Biochemist: Which surface of the target, a tetratricopeptide repeat-containing protein from Noviherbaspirillum humi, does this nanobody cover? Here are the sequences, each numbered sequentially along its chain.

Target: MPTLASYHDRDLARQILLCAAERDPGNALHYLGLGDLCFSEGRLPEAKFNYRFAILLAPRDARGYARLGMAYERSGQYRFARTYYRKARFLSPGVTQYGFAIQRVALKCREDVDNEPY

Starting nanobody: EVQLVESGGGLVQAGGSLRLSCAASGFTVSSYGMYWYRQAPGKEREWVAAIFKSGRTLYADSVKGRFTISRDNSKNTVYLQMNSLKPEDTAVYYCNVWIYSDDELDRQYWGQGTQVTVSS

Structural biologist: Mostly helices, where the target offers a hydrophobic patch around F49, F53 and L56, with R52, Y72, F80 and Y84 nearby. All structures and binding changes here are a model's predictions, not measurements.

Biochemist: The first step mutates the nanobody's CDR3 with N96D/D102S. What happens?

Structural biologist: N96 grazes target L56, and D102 makes a backbone hydrogen bond with target Q77. Predicted binding is much weaker, with no reliable pose. Placing a charge beside leucine may be costly, though either mutation could be responsible.

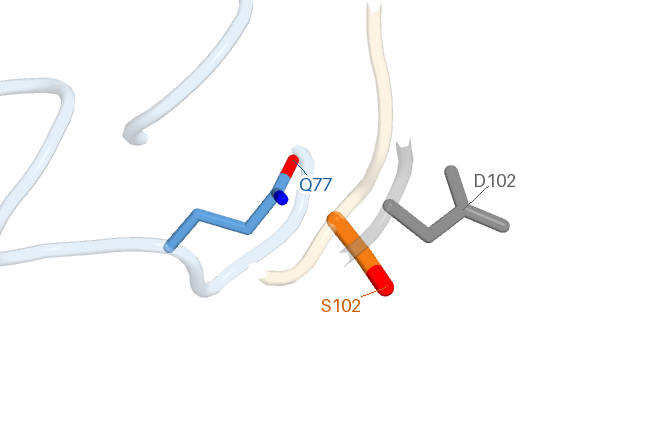
D102S near target Q77, with the old side chain gray, the new one orange and target residues blue. The close-ups each come from a single predicted structure, whose polar contacts are dashed; the text follows the consensus of the predictions, so the two can differ.

Biochemist: What about L105P/D106Q, also in CDR3?

Structural biologist: L105 rests on target F80 and T83; D106 forms a salt bridge with target R52 and hydrogen bonds with Y72 and Y84. Predicted binding falls sharply, and the pose is uncertain. Proline restricts the backbone and glutamine removes a charge, so both are suspects.

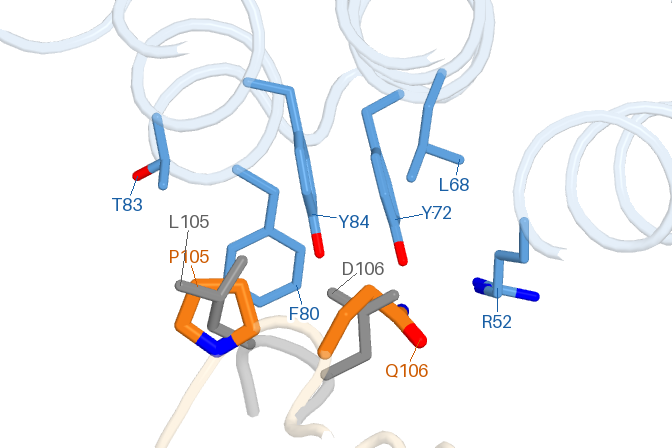
L105P/D106Q overlaid on the earlier pose, near target R52, Y72, F80 and Y84.

Biochemist: And L58K/L105F?

Structural biologist: L58, in CDR2, lies against target Y31 and F53, and L105 against F80 and T83. The pair is predicted to bind far more weakly, without a dependable pose. Lysine may suit those rings poorly, or phenylalanine may crowd its neighbors.

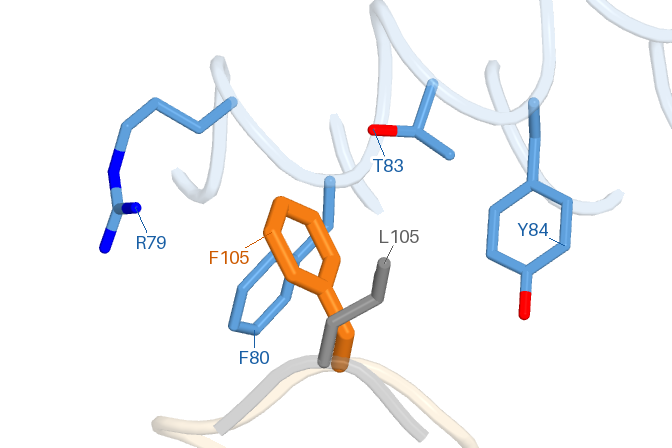
L105F overlaid on the earlier pose, near target F80 and T83.

Biochemist: How does L58I/D106Q fare?

Structural biologist: It alters the same leucine on target Y31 and F53, plus the aspartate bonded to R52, Y72 and Y84. Predicted binding is much weaker, leaving no trustworthy contacts. Two losses now share D106Q, suggesting the carboxylate matters, although isoleucine's branching could also interfere.

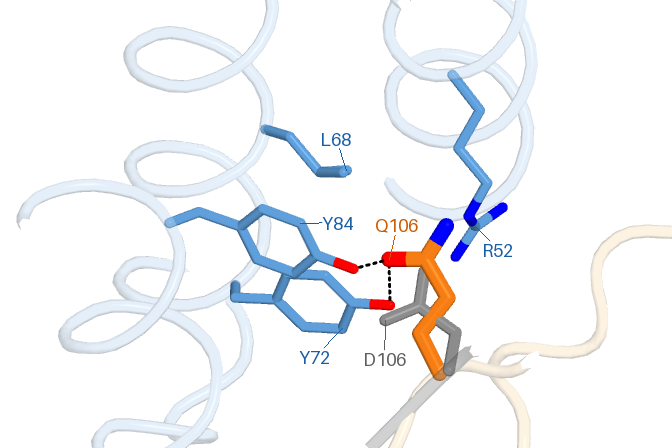
D106Q near target R52, L68, Y72 and Y84.

Biochemist: What does D102S/L105R do?

Structural biologist: These residues meet target Q77 and the F80 and T83 patch, respectively. Expected binding drops steeply, and the nanobody cannot be placed reliably. Arginine brings positive charge to an already arginine-rich region, a possible cause.

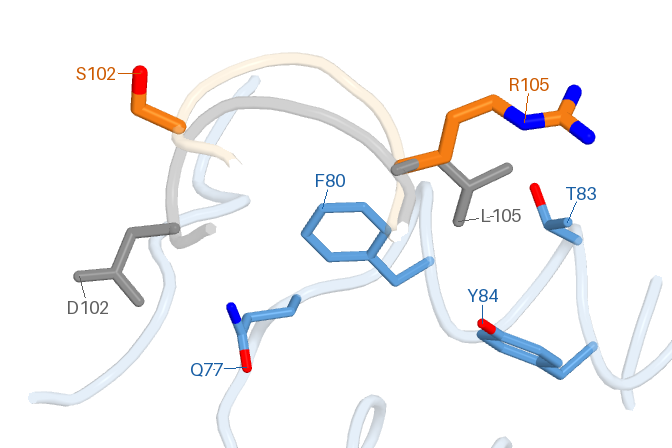
D102S/L105R near target Q77, F80, T83 and Y84.

Biochemist: And Y59F/D106W?

Structural biologist: Y59, in CDR2, only brushes target P25, while D106 bonds to R52, Y72 and Y84. The prediction is far weaker binding, with an unresolved pose. Tryptophan is bulky and cannot accept hydrogen bonds as aspartate does, making it the likelier cause.

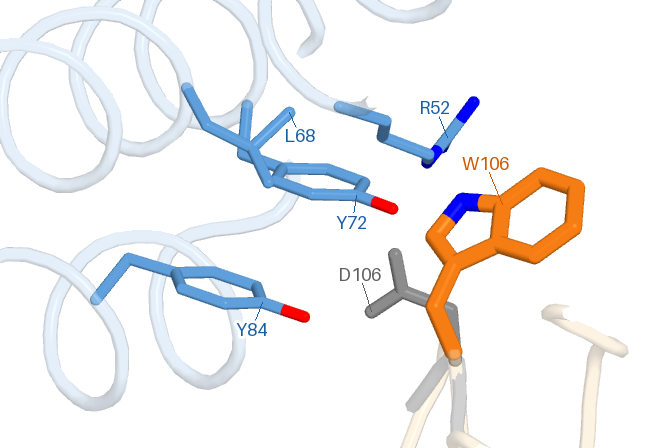
D106W overlaid on the earlier pose, near target R52, Y72 and Y84.

Biochemist: What comes of F52P/Y59R, both in CDR2?

Structural biologist: Nanobody F52 sits against target F49 and F53, with Y59 at the edge by P25. Predicted binding weakens greatly, and no clear pose emerges. Proline removes an aromatic partner and may distort the loop, but arginine's effect cannot be separated.

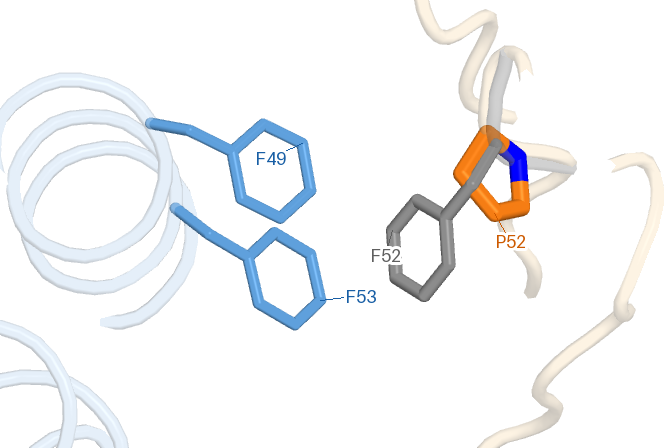
F52P overlaid on the earlier pose, near target F49 and F53.

Biochemist: And F52L/D106Y?

Structural biologist: F52 meets those target phenylalanines, and D106 the target's R52, Y72 and Y84. Modelled binding is much weaker, and the placement doubtful. Leucine may fill the aromatic patch less well, while tyrosine is larger than aspartate and uncharged.

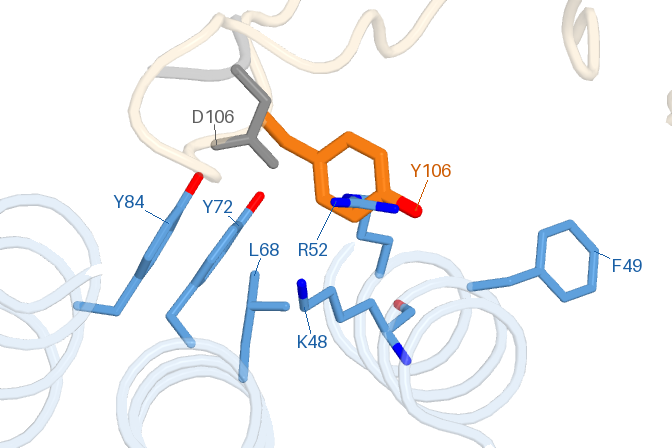
D106Y overlaid on the earlier pose, near target R52, Y72 and Y84.

Biochemist: How about Y35N/D106R?

Structural biologist: Y35, in CDR1, presses on target F53 and L56, and D106 pairs with target R52. Predicted binding is far weaker, with no credible pose. Asparagine offers less packing surface, and arginine probably turns attraction into repulsion.

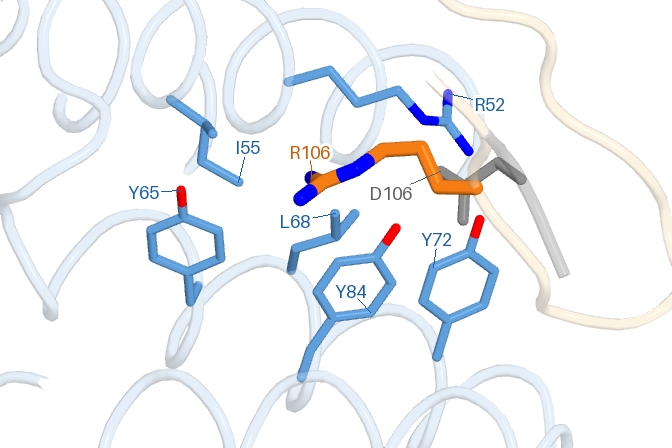
D106R overlaid on the earlier pose, near target R52, Y72 and Y84.

Biochemist: What happens with Y35F/Y100F?

Structural biologist: Y35 contacts target F53 and L56; Y100, in CDR3, leans on target R52. Each loses only a hydroxyl, and predicted binding is much weaker, with the pose uncertain. The original packing contacts do not explain this.

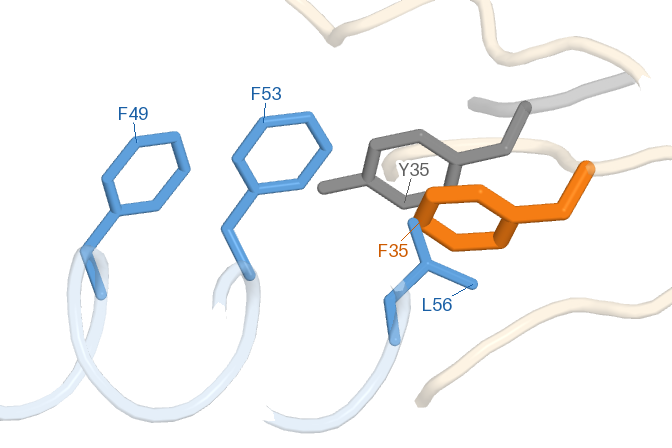
Y35F near target F49, F53 and L56.

Biochemist: And Y59W/Q108V?

Structural biologist: Y59 skims target P25, and Q108, in CDR3, skims target L56. Predicted binding is stronger, so this becomes the running best. W59 still only skims P25, and V108 makes no lasting target contact. Any benefit may be indirect, perhaps through loop shape, and neither mutation can be credited alone.

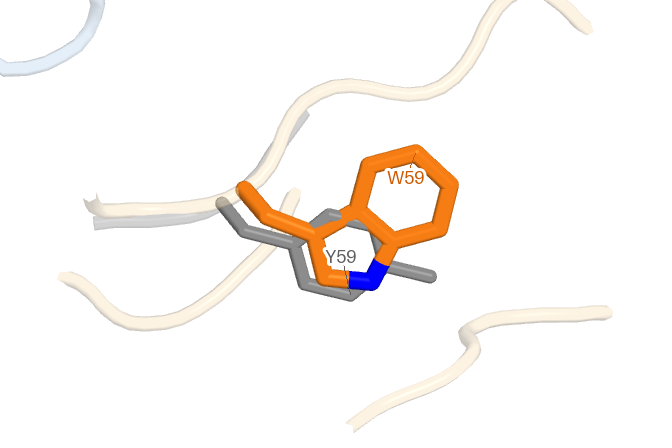
Y59W, with no target residue close enough to draw.

Biochemist: On that running best, what does Y35F/D102F do?

Structural biologist: Y35 lies on target F53 and L56, while D102 now just grazes target Q77 and F80. Binding is predicted to be far weaker, without a settled pose. Y35F features in two losses, hinting that its hydroxyl matters, though neither isolates it.

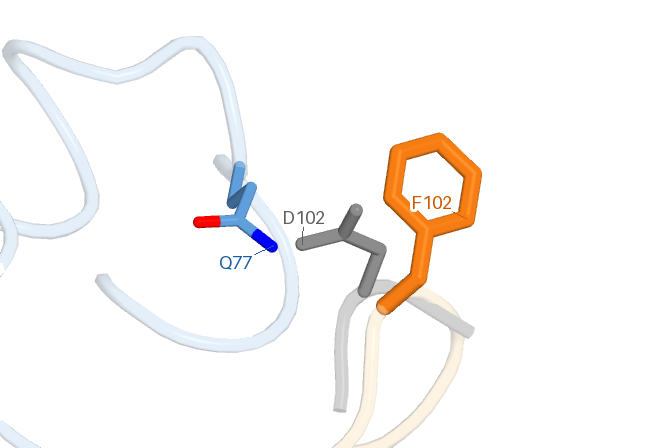
D102F overlaid on the earlier pose, near target Q77.

Biochemist: What about L58P/Y100G?

Structural biologist: L58 here contacts target P25 and F53, and Y100 rests on target R52. Predicted binding strengthens, and both mutations join the running best. P58 keeps only P25, and G100 lightly touches R52 and Y72. Nanobody L105 leaves target F80 and T83, while D106 gains packing on F80 and loses its salt bridge. Glycine may let CDR3 settle differently, or proline may steady CDR2; the contacts alone do not explain the gain.

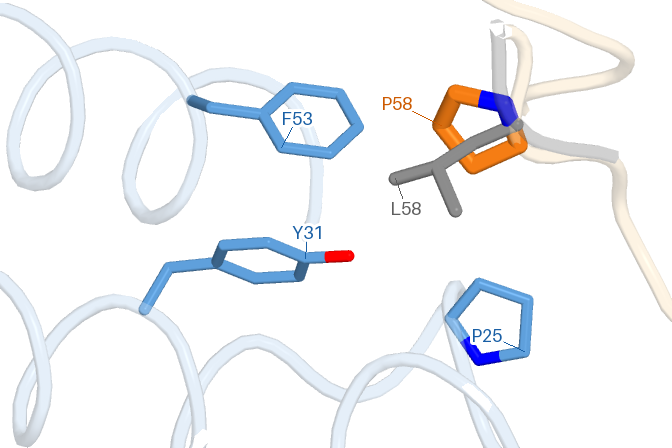
L58P near target P25, Y31 and F53.

Biochemist: From there, how does G100L/D106S fare?

Structural biologist: G100 lies lightly against target R52 and Y72; D106 hydrogen-bonds to target Y72 and Y84 and packs against them and F80. Predicted binding is much weaker, with no dependable placement. Serine may be too short for those bonds, or leucine may hinder the shifted loop.

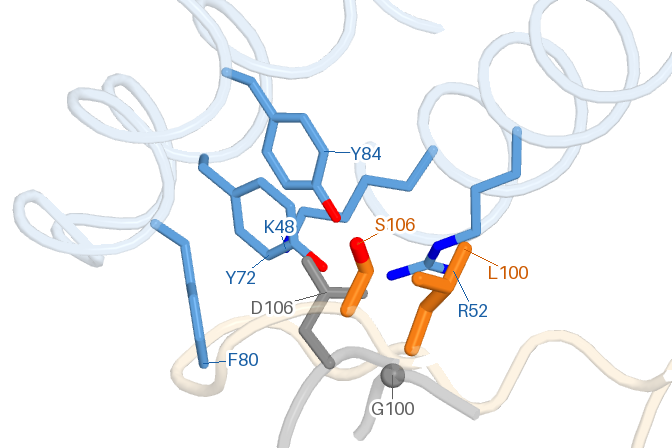
G100L/D106S overlaid on the earlier pose, near target R52, Y72, F80 and Y84.

Biochemist: And W98I/D103W, in CDR3?

Structural biologist: W98 spans target R52, I55, L56, L68 and Y84, and D103 hydrogen-bonds to target Q77. Expected binding weakens sharply, and the pose is unreliable. Isoleucine probably cannot cover what the broad ring does, and the bond to Q77 may go too.

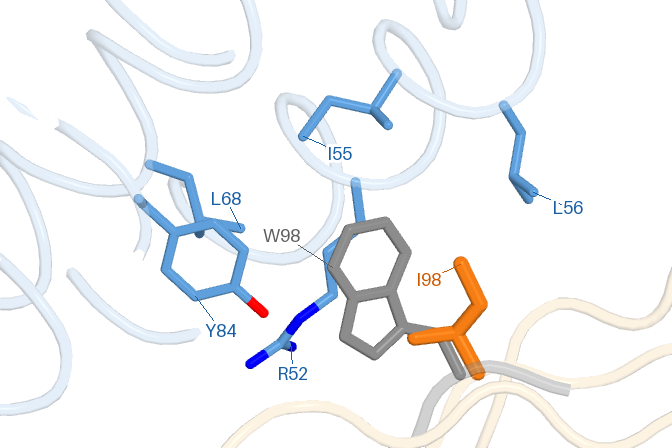
W98I near target R52, I55, L56, L68 and Y84.

Biochemist: What does A50T/P58H do in CDR2?

Structural biologist: A50 tucks against target F53, and P58 against target P25. The model predicts far weaker binding and no firm pose. Both replacements are larger and more polar, and either might disrupt a snug hydrophobic fit.

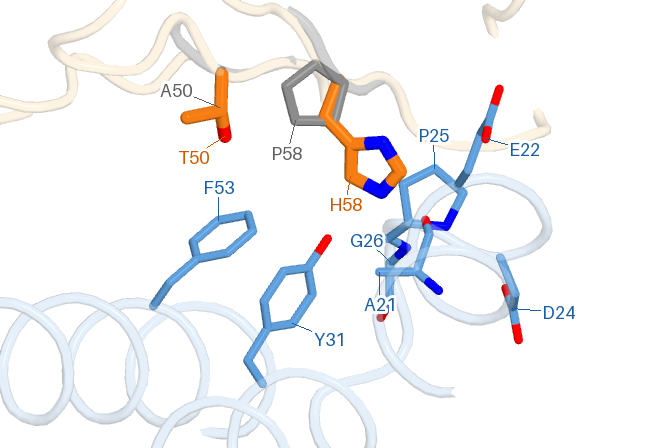
A50T/P58H overlaid on the earlier pose, near target P25, Y31 and F53.

Biochemist: Which design is best overall?

Structural biologist: The one carrying L58P/Y59W/Y100G/Q108V, with a confidently modelled interface and much stronger predicted binding than the start.

Its sequence: EVQLVESGGGLVQAGGSLRLSCAASGFTVSSYGMYWYRQAPGKEREWVAAIFKSGRTPWADSVKGRFTISRDNSKNTVYLQMNSLKPEDTAVYYCNVWIGSDDELDRVYWGQGTQVTVSS

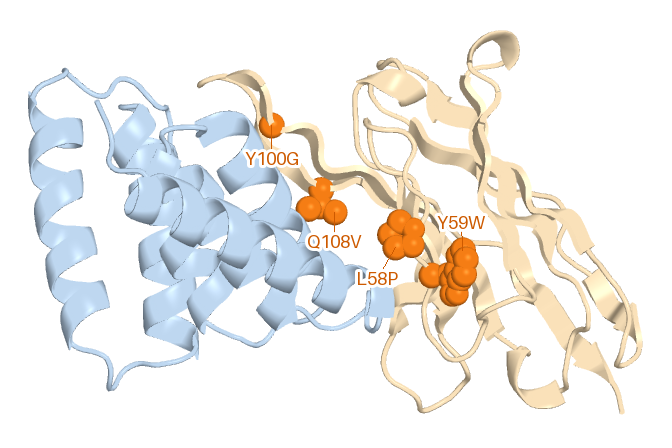
The final complex, with the target pale blue, the nanobody pale orange and mutated side chains as orange spheres.

Biochemist: So what does this target want from a binder?

Structural biologist: The predictions favor aromatic cover for the target's hydrophobic patch, from nanobody Y35, W47, F52 and W98, with a small A50 against target F53. They also favor aspartate at 106, hydrogen-bonding to target Y72 and Y84. Every variant replacing it has much weaker predicted binding, yet its salt bridge appears dispensable.

Nanobody D103 adds a hydrogen bond to target Q77. In the framework, Y37 bonds to the backbone of target L56, E44 pairs with target R60, and D61 sits near the like-charged target D24; none of these framework positions is varied.

The predicted gains come with proline at 58, tryptophan at 59, glycine at 100 and valine at 108, all with limited or no target contact. The predictions argue against shrinking the central aromatics, dropping Y35's hydroxyl or replacing D106. Because mutations always come in pairs, each single-position preference remains an inference.